User: A tryptophan on one of the target's strands lies in the site this nanobody faces. What surrounds it? The target is NADH dehydrogenase [ubiquinone] 1 alpha subcomplex subunit 2 from Trichogramma.

Target sequence: MAAIRLGSKIKELRILLCSQSKSSEGARNFIEENYVNLKQAHPNVPILVRECLKIEPRIYVRAEQGKESWLSIGSMSSTDIAQKLQKAASEE

Starting nanobody: QVQLQESGGGLVQAGGSLRLSCAASGSISSDDRMTWYRQAPGKQREWVATMSLGGSIWYASSVEGRFTLSRDNAKNTVYLQMNSLKPEDTAVYYCNLQKPEDTYWGQGTQVTVSS

Co-folded model of the target and the binder:
């Protein structure tokens, strides 16, 4: 799988998920498979993971000038999550 | 409060096409996400496609190139055009609206693709 590359204007990722639900299984796998590589490639970008009961998982993407958007990632495979993030975060 | 109503499911032969509709009653904003999921008997729910109502669209790799999302803002309706259908596409298709703090589901529409 190709490494995820964040655009230079991306300042923070926040990943919200449930530790137990089936709808977050892909998100848990995504973190296990990609967190270290993301931190190594982007050491100055905080990547915050928060576990919440019964949450439908999502990724908040914060960019320059306080601009924030979010990605729905429920019931997605780790690979599809990576592709969704790559497409969304390549914009500057 | 938002209510979602799917329509357009049915029986179709492999290679055929169907267009599903998801009509929303109530307020829809650019921060909302409209997602189609599907679930075949005995299997886990599978993500199919998402549209952010600000314009971005994503597809699952299993349907990319065959399925197309579109929207009619005047009718508060999202469409899933399904082409080149395969028996593996047989499932109940669910429309989902995800807001920052709430999630809404439709009741589902059956799609059956015969070989």
């Amino acid at each position: 799988m190709a490494a995820i590359r964040l655009g230079s204007k991306i300042k923070e990722l926040r990943i919200l998920l449930c530790s137990q639900s089936k709808s977050s299984e892909g998100a848990r796998n995504f973190i296990e498979e990609n967190y270290v590589n993301l931190k190594q490639a982007h050491p100055n970008v905080p990547i915050l993971v928060r576990e919440c009961l019964k949450i439908e998982p999502r990724i908040y993407v914060r960019a320059e000038q306080g601009k924030e958007s979010w990605l729905s990632i429920g019931s997605m495979s780790s690979t599809d999550i990576a592709q969704k993030l790559q497409k969304a975060a390549s914009e500057e | 409060q938002v209510q979602l109503q799917e329509s357009g499911g049915g029986l179709v032969q492999a290679g055929g096409s169907l267009r599903l509709s998801c009509a929303a009653s109530g307020s829809i904003s650019s921060d909302d996400r409209m997602t189609w999921y599907r679930q075949a008997p005995g299997k886990q729910r599978e993500w199919v496609a998402t549209m952010s109502l600000g314009g971005s669209i994503w597809y699952a790799s299993s349907v990319e190139g065959r399925f197309t999302l579109s929207r009619d803002n005047a009718k508060n309706t999202v469409y899933l055009q399904m082409n080149s259908l395969k028996p593996e596409d047989t499932a109940v298709y669910y429309c989902n609206l995800q807001k920052p703090e709430d999630t809404y589901w439709g009741q589902g529409t059956q799609v059956t693709v015969s070989s």

Model: That is the target's Trp70, followed by Leu71 and Ser72, with Arg58 on another strand, Ser75 in a loop, and Lys84 and Lys87 on a helix. Numbering runs sequentially along each chain, without an antibody scheme. All structures and binding outcomes here come from computation, not measurement.

User: What does the replacement S56L do?

Model: Ser56, in the binder's CDR2, has no consistent contact with the target. Leucine is predicted to diminish binding sharply, and the variant has no reliable pose. The contacts don't explain why. The starting design remains the baseline.

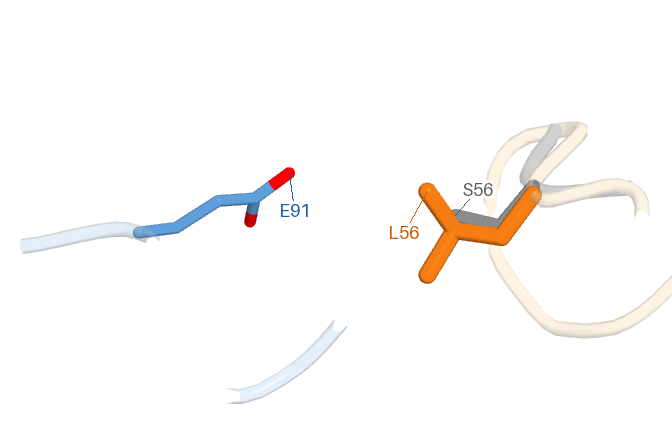
S56L is overlaid on the earlier pose near target Glu91, with the old side chain gray, the new one orange and the target blue. In every panel, a dashed line is a polar contact in that particular model; the text follows the consensus of the predictions, so the two can differ.

User: And I57R, W58L and P100F together?

Model: The backbones of binder Ile57 and Pro100 hydrogen-bond to target Lys87 and Arg58 respectively, while binder Trp58 rests against target Leu71 and Lys84. Predicted binding falls steeply, with no dependable pose. Losing the broad indole may matter, but the three replacements can't be separated.

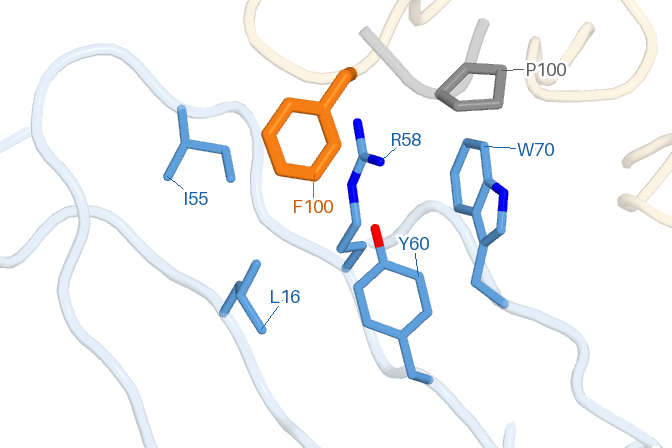
P100F is shown with target Arg58, Tyr60 and Trp70.

User: What about T50I?

Model: Thr50, in CDR2, only grazes target Lys84. This variant is predicted to diminish binding greatly. No convincing pose emerges, perhaps because there is little room for a larger, nonpolar side chain.

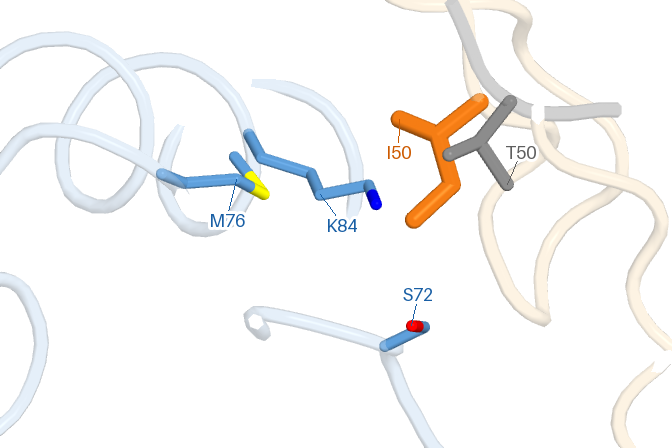
T50I is overlaid on the earlier pose beside target Ser72, Met76 and Lys84.

User: R33E reverses a charge. How does it fare?

Model: Arg33, in CDR1, lies against target Trp70 and Ser72 and hydrogen-bonds to the Trp70 backbone. Glutamate is predicted to boost binding, and this becomes the baseline. It keeps the Trp70 packing, hydrogen-bonds to both the backbone and side chain of Ser72, and forms a salt bridge with target Lys84. A negative charge probably suits that lysine better.

Elsewhere, binder Trp58 gains contact with target Lys87 and a hydrogen bond to the Lys84 backbone, and binder Gln44 meets target Lys22. Binder Asp31, Tyr37 and Gln98 lose hydrogen bonds to target Trp70, Gly74 and Ser72 respectively.

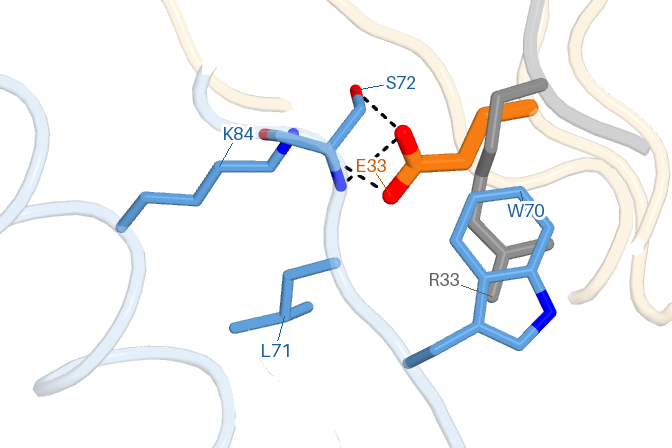
R33E is shown with target Trp70, Leu71, Ser72 and Lys84.

User: What happens with D31S, E33D and T103S?

Model: Binder Glu33 makes the contacts just described, while Asp31 brushes target Trp70 and Thr103 brushes target Arg58. Together the replacements are predicted to diminish binding severely. Asp33 merely skims Trp70, neither serine holds a contact, and binder Gln98 and Lys99 lose their hydrogen bonds to Arg58. Aspartate may be too short to reach Ser72 and Lys84, though it isn't tested alone.

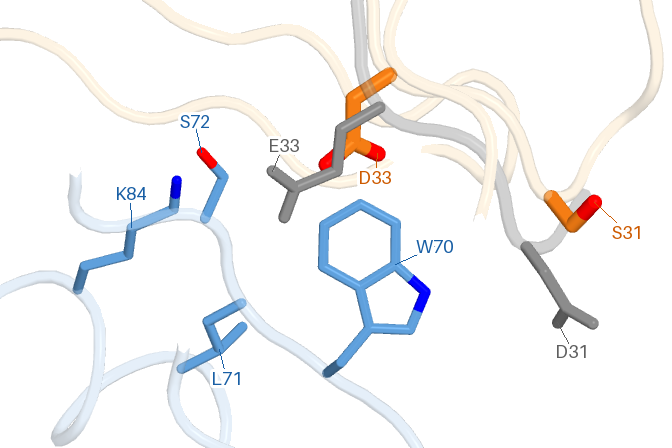
E33D and D31S appear with target Trp70, Ser72 and Lys84.

User: How about D31A, I57P and P100E?

Model: Binder Asp31 just reaches target Trp70, and the Ile57 backbone bonds to target Lys87. Binder Pro100 leans on Trp70, and its backbone bonds to target Arg58. The prediction is for much diminished binding, with no settled pose. Moving prolines into and out of loops could distort these backbone contacts, but no single replacement can be blamed.

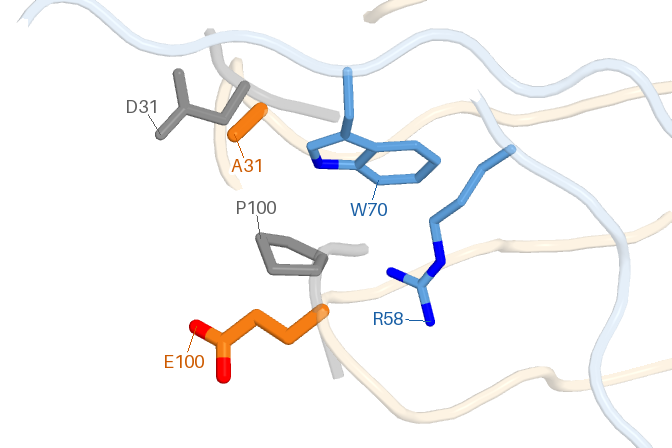
P100E and D31A appear with target Arg58 and Trp70.

User: And D31P alone?

Model: Binder Asp31 has only that marginal contact with target Trp70. Predicted binding is essentially unchanged, so the baseline stays. Proline grazes Trp70 too, suggesting that the carboxylate contributes little.

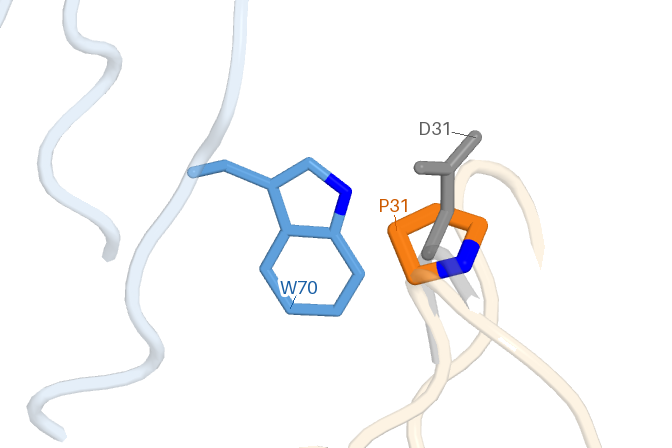
D31P is shown beside target Trp70.

User: What does W58Y do?

Model: Binder Trp58 covers target Leu71, Lys84 and Lys87 and hydrogen-bonds to the Lys84 backbone. With tyrosine, modelled binding is about level, and tryptophan stays. The smaller ring gives up Leu71 and the hydrogen bond but still lies against both lysines. An aromatic face along their hydrocarbon stems may be what counts.

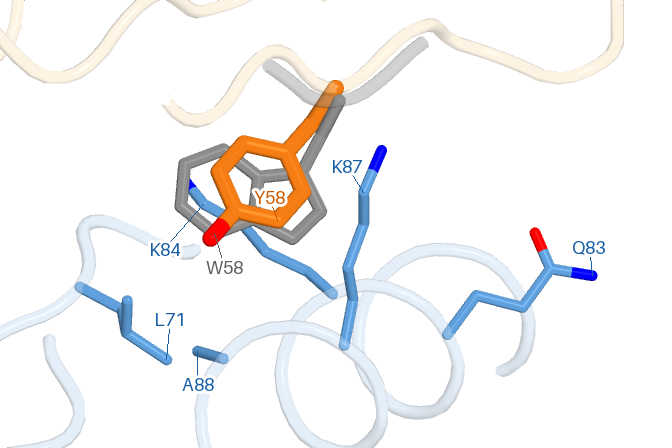
W58Y is shown with target Leu71, Lys84, Lys87 and Ala88.

User: What about K99L?

Model: Lys99, in CDR3, hydrogen-bonds to target Arg58 through its backbone. Leucine is predicted to diminish binding. The backbone bond survives, so the contacts leave the loss unexplained.

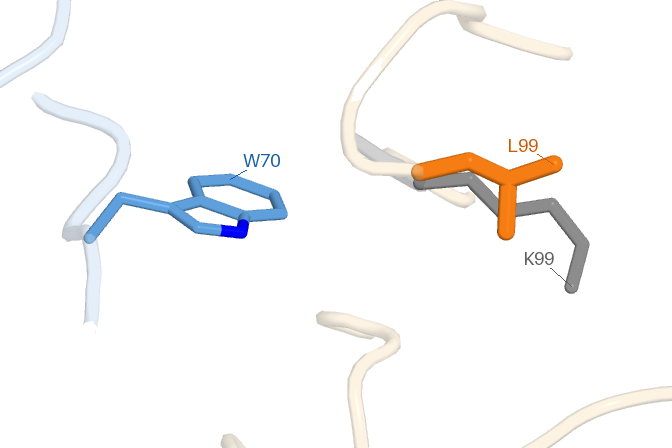
K99L is shown near target Trp70.

User: And E33L with T35H and Q98W?

Model: Binder Glu33 links target Trp70, Ser72 and Lys84, and Thr35 lightly contacts Ser72. Binder Gln98 rests on Trp70 and hydrogen-bonds to target Arg58. Expected binding drops heavily, and the pose becomes uncertain. Leucine cannot make glutamate's polar bonds, and two added rings may crowd the strand, though their separate effects are unknown.

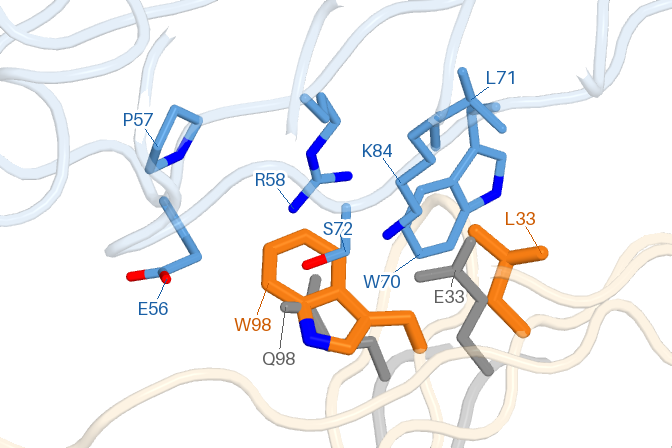
Q98W and E33L appear with target Arg58, Trp70, Ser72 and Lys84.

User: How does T50F fare?

Model: Binder Thr50 still only skims target Lys84. Phenylalanine is predicted to diminish binding drastically. As with isoleucine, there is no trustworthy pose, which supports the inference that this position needs something small or polar.

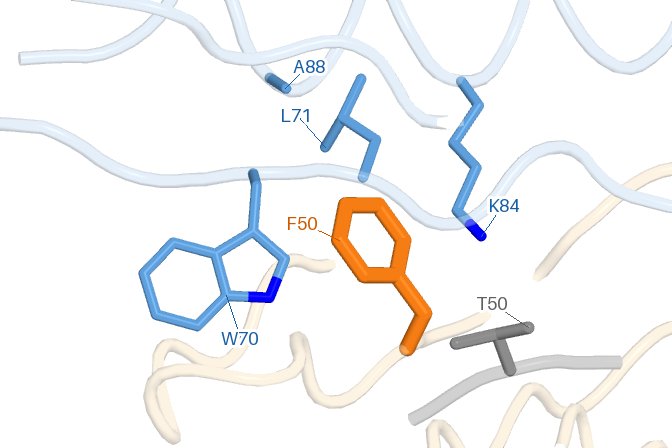
T50F is shown with target Trp70, Leu71, Lys84 and Ala88.

User: What does Q98T change?

Model: Binder Gln98 bridges target Trp70 and Arg58. Threonine leaves predicted binding diminished. It keeps the Trp70 packing but loses the Arg58 hydrogen bond, probably because it is shorter.

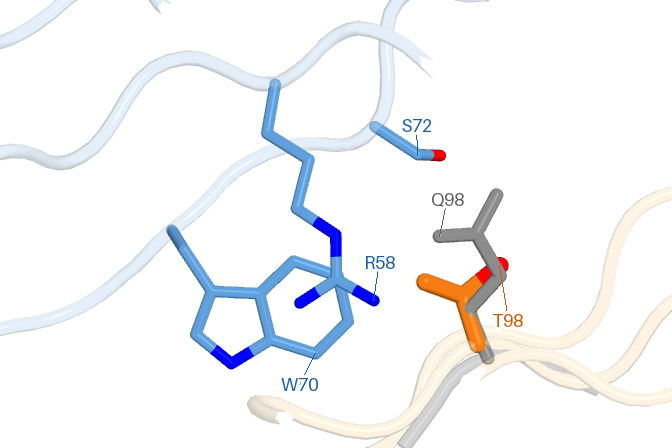
Q98T is shown with target Arg58, Trp70 and Ser72.

User: And D102S?

Model: Asp102, in CDR3, is at the fringe of target Arg58. The replacement makes little difference to predicted binding and isn't kept. Serine has the same faint contact, so the charge seems dispensable.

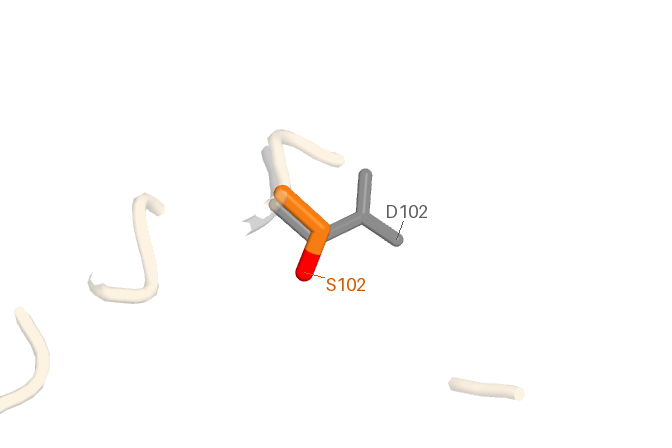
D102S is shown with no target residue close enough to draw.

User: What about D102G?

Model: This removes the binder side chain that brushes target Arg58. Modelled binding again holds steady, and the baseline stands. Glycine remains marginally in contact, suggesting that this side chain does little at the interface.

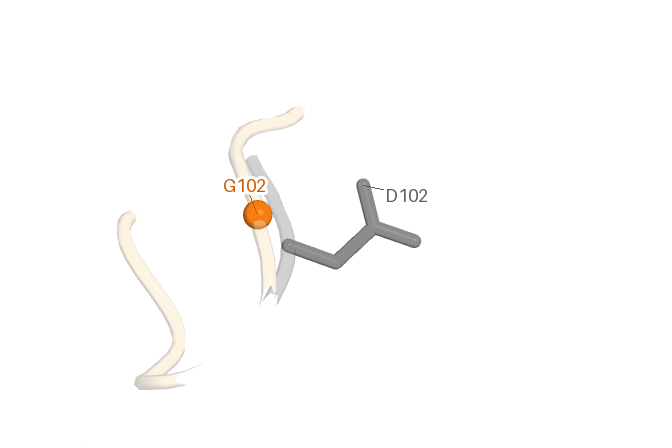
D102G is shown, with the target too distant to draw.

User: What happens with T103I?

Model: Thr103, also in CDR3, makes only glancing contact with target Arg58. Isoleucine is predicted to boost binding and joins Glu33 in the baseline. It packs against target Glu56, probably offering more nonpolar surface to that residue's hydrocarbon portion.

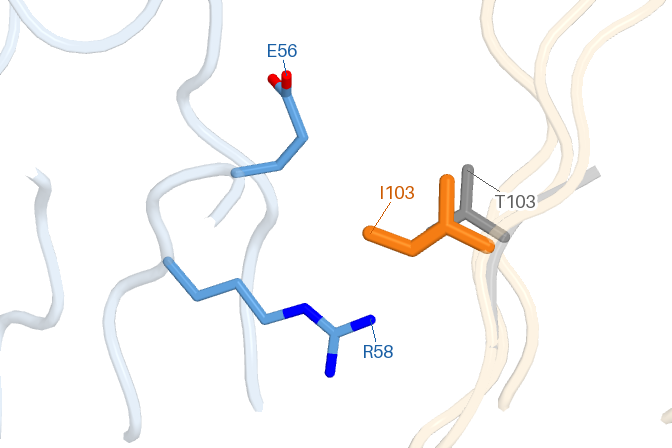
T103I is shown with target Glu56 and Arg58.

User: And E33Y, Q98E and I103T?

Model: Binder Glu33 engages target Trp70, Ser72 and Lys84, Gln98 engages target Trp70 and Arg58, and Ile103 meets target Glu56. The combination is predicted to diminish binding substantially. Tyr33 packs against Trp70 and bonds to its backbone, but lacks the Ser72 and Lys84 links, and Thr103 holds no contact. Glu98 keeps the Trp70 packing and gains a salt bridge to Arg58 and a hydrogen bond to Ser72. The losses seem to outweigh those gains, though Glu98's own effect is unknown.

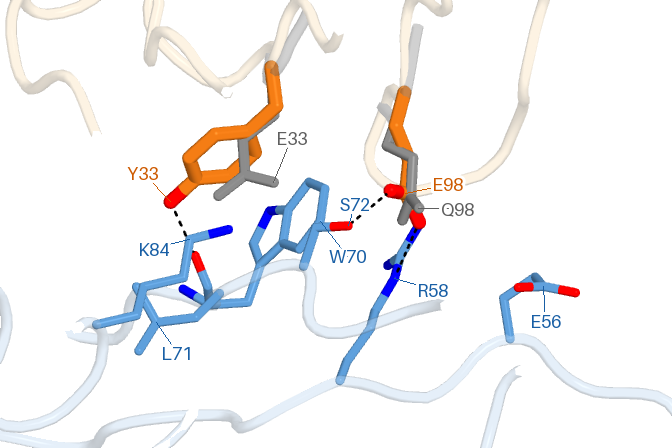
E33Y and Q98E appear with target Arg58, Trp70, Ser72 and Lys84.

User: What does I57F do?

Model: Binder Ile57 bonds to target Lys87 through its backbone. Predicted binding hardly moves, so isoleucine stays. Phenylalanine retains the bond, as befits a contact that doesn't use the side chain.

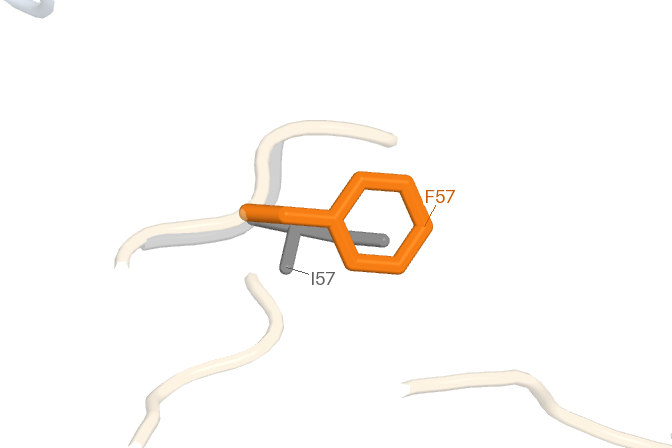
I57F is shown with no target residue near enough to draw.

User: How about D31F, S56L and E101A?

Model: Binder Asp31 grazes target Trp70, while Ser56 and Glu101 have no lasting contacts. These replacements are predicted to boost binding, and all three enter the baseline. Phe31 and Ala101 hold no contact, and Leu56 just brushes target Lys87 and Ala88. New packing appears elsewhere: binder Asp32 on target Trp70, binder Glu33 on target Leu71, and binder Trp58 on target Ala88.

The loops may settle more closely, but no one replacement can take the credit. S56L alone greatly diminishes predicted binding in the starting design, so its effect apparently depends on the surrounding sequence.

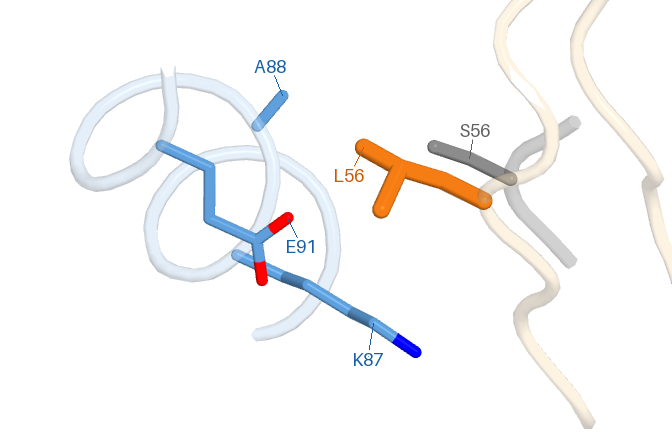
S56L is shown with target Lys87, Ala88 and Glu91.

User: And I57K?

Model: Binder Ile57 still contributes its backbone bond to target Lys87. Computed binding is much the same with lysine, which isn't adopted. That bond persists, although binder Arg45 loses a hydrogen bond to target Ser75. Position 57 seems tolerant of quite different side chains.

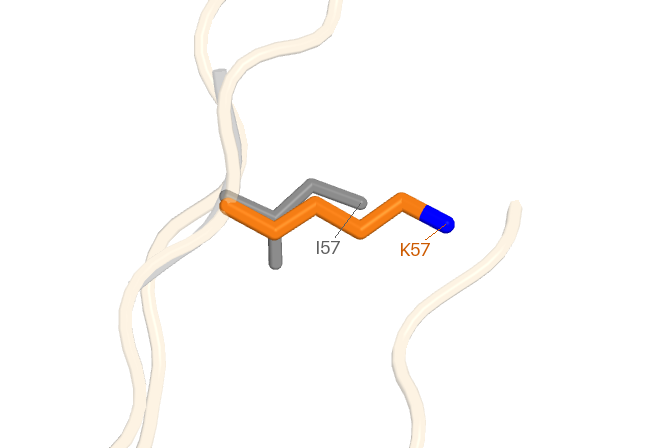
I57K is shown, with no target residue within drawing range.

User: Which design comes out best overall?

Model: The one carrying D31F, R33E, S56L, E101A and T103I. It is predicted to boost binding greatly over the start, and its interface is modelled with confidence.

Final nanobody: QVQLQESGGGLVQAGGSLRLSCAASGSISSFDEMTWYRQAPGKQREWVATMSLGGLIWYASSVEGRFTLSRDNAKNTVYLQMNSLKPEDTAVYYCNLQKPADIYWGQGTQVTVSS

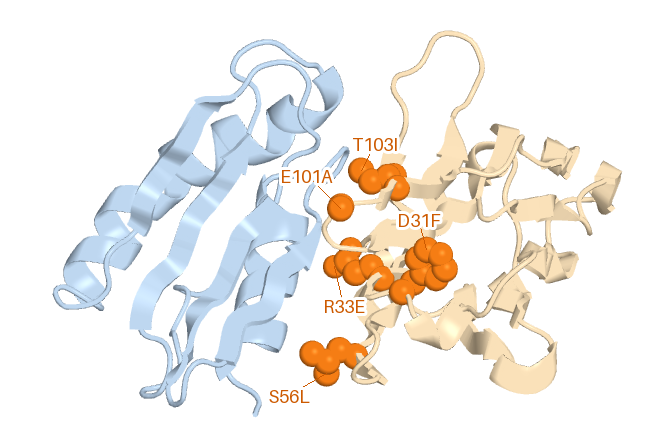
The final complex has the target in pale blue, the binder in pale orange and the changed side chains as orange spheres.

User: So what does this target want from a binder?

Model: The predictions favor a glutamate at binder position 33, able to lie against target Trp70 while reaching Ser72 and Lys84. They favor an aromatic ring at 58, tryptophan or tyrosine, against target Lys84 and Lys87. In CDR3, they favor glutamine over threonine at 98 for reaching target Arg58, lysine over leucine at 99, and isoleucine at 103 against target Glu56.

Backbone hydrogen bonds also carry the modelled interface, from binder 57 to target Lys87 and from 99 and 100 to target Arg58. The framework contributes too, with binder Tyr37, Arg45 and Trp47 gathered around target Ser75, and Arg45 forming a salt bridge with target Glu56. The side chains at binder positions 31, 57 and 102 appear to allow some freedom.

The predictions argue against larger nonpolar residues at binder position 50. They also disfavor combinations that give up the binder's Glu33 or Pro100, although those losses are only seen alongside other replacements.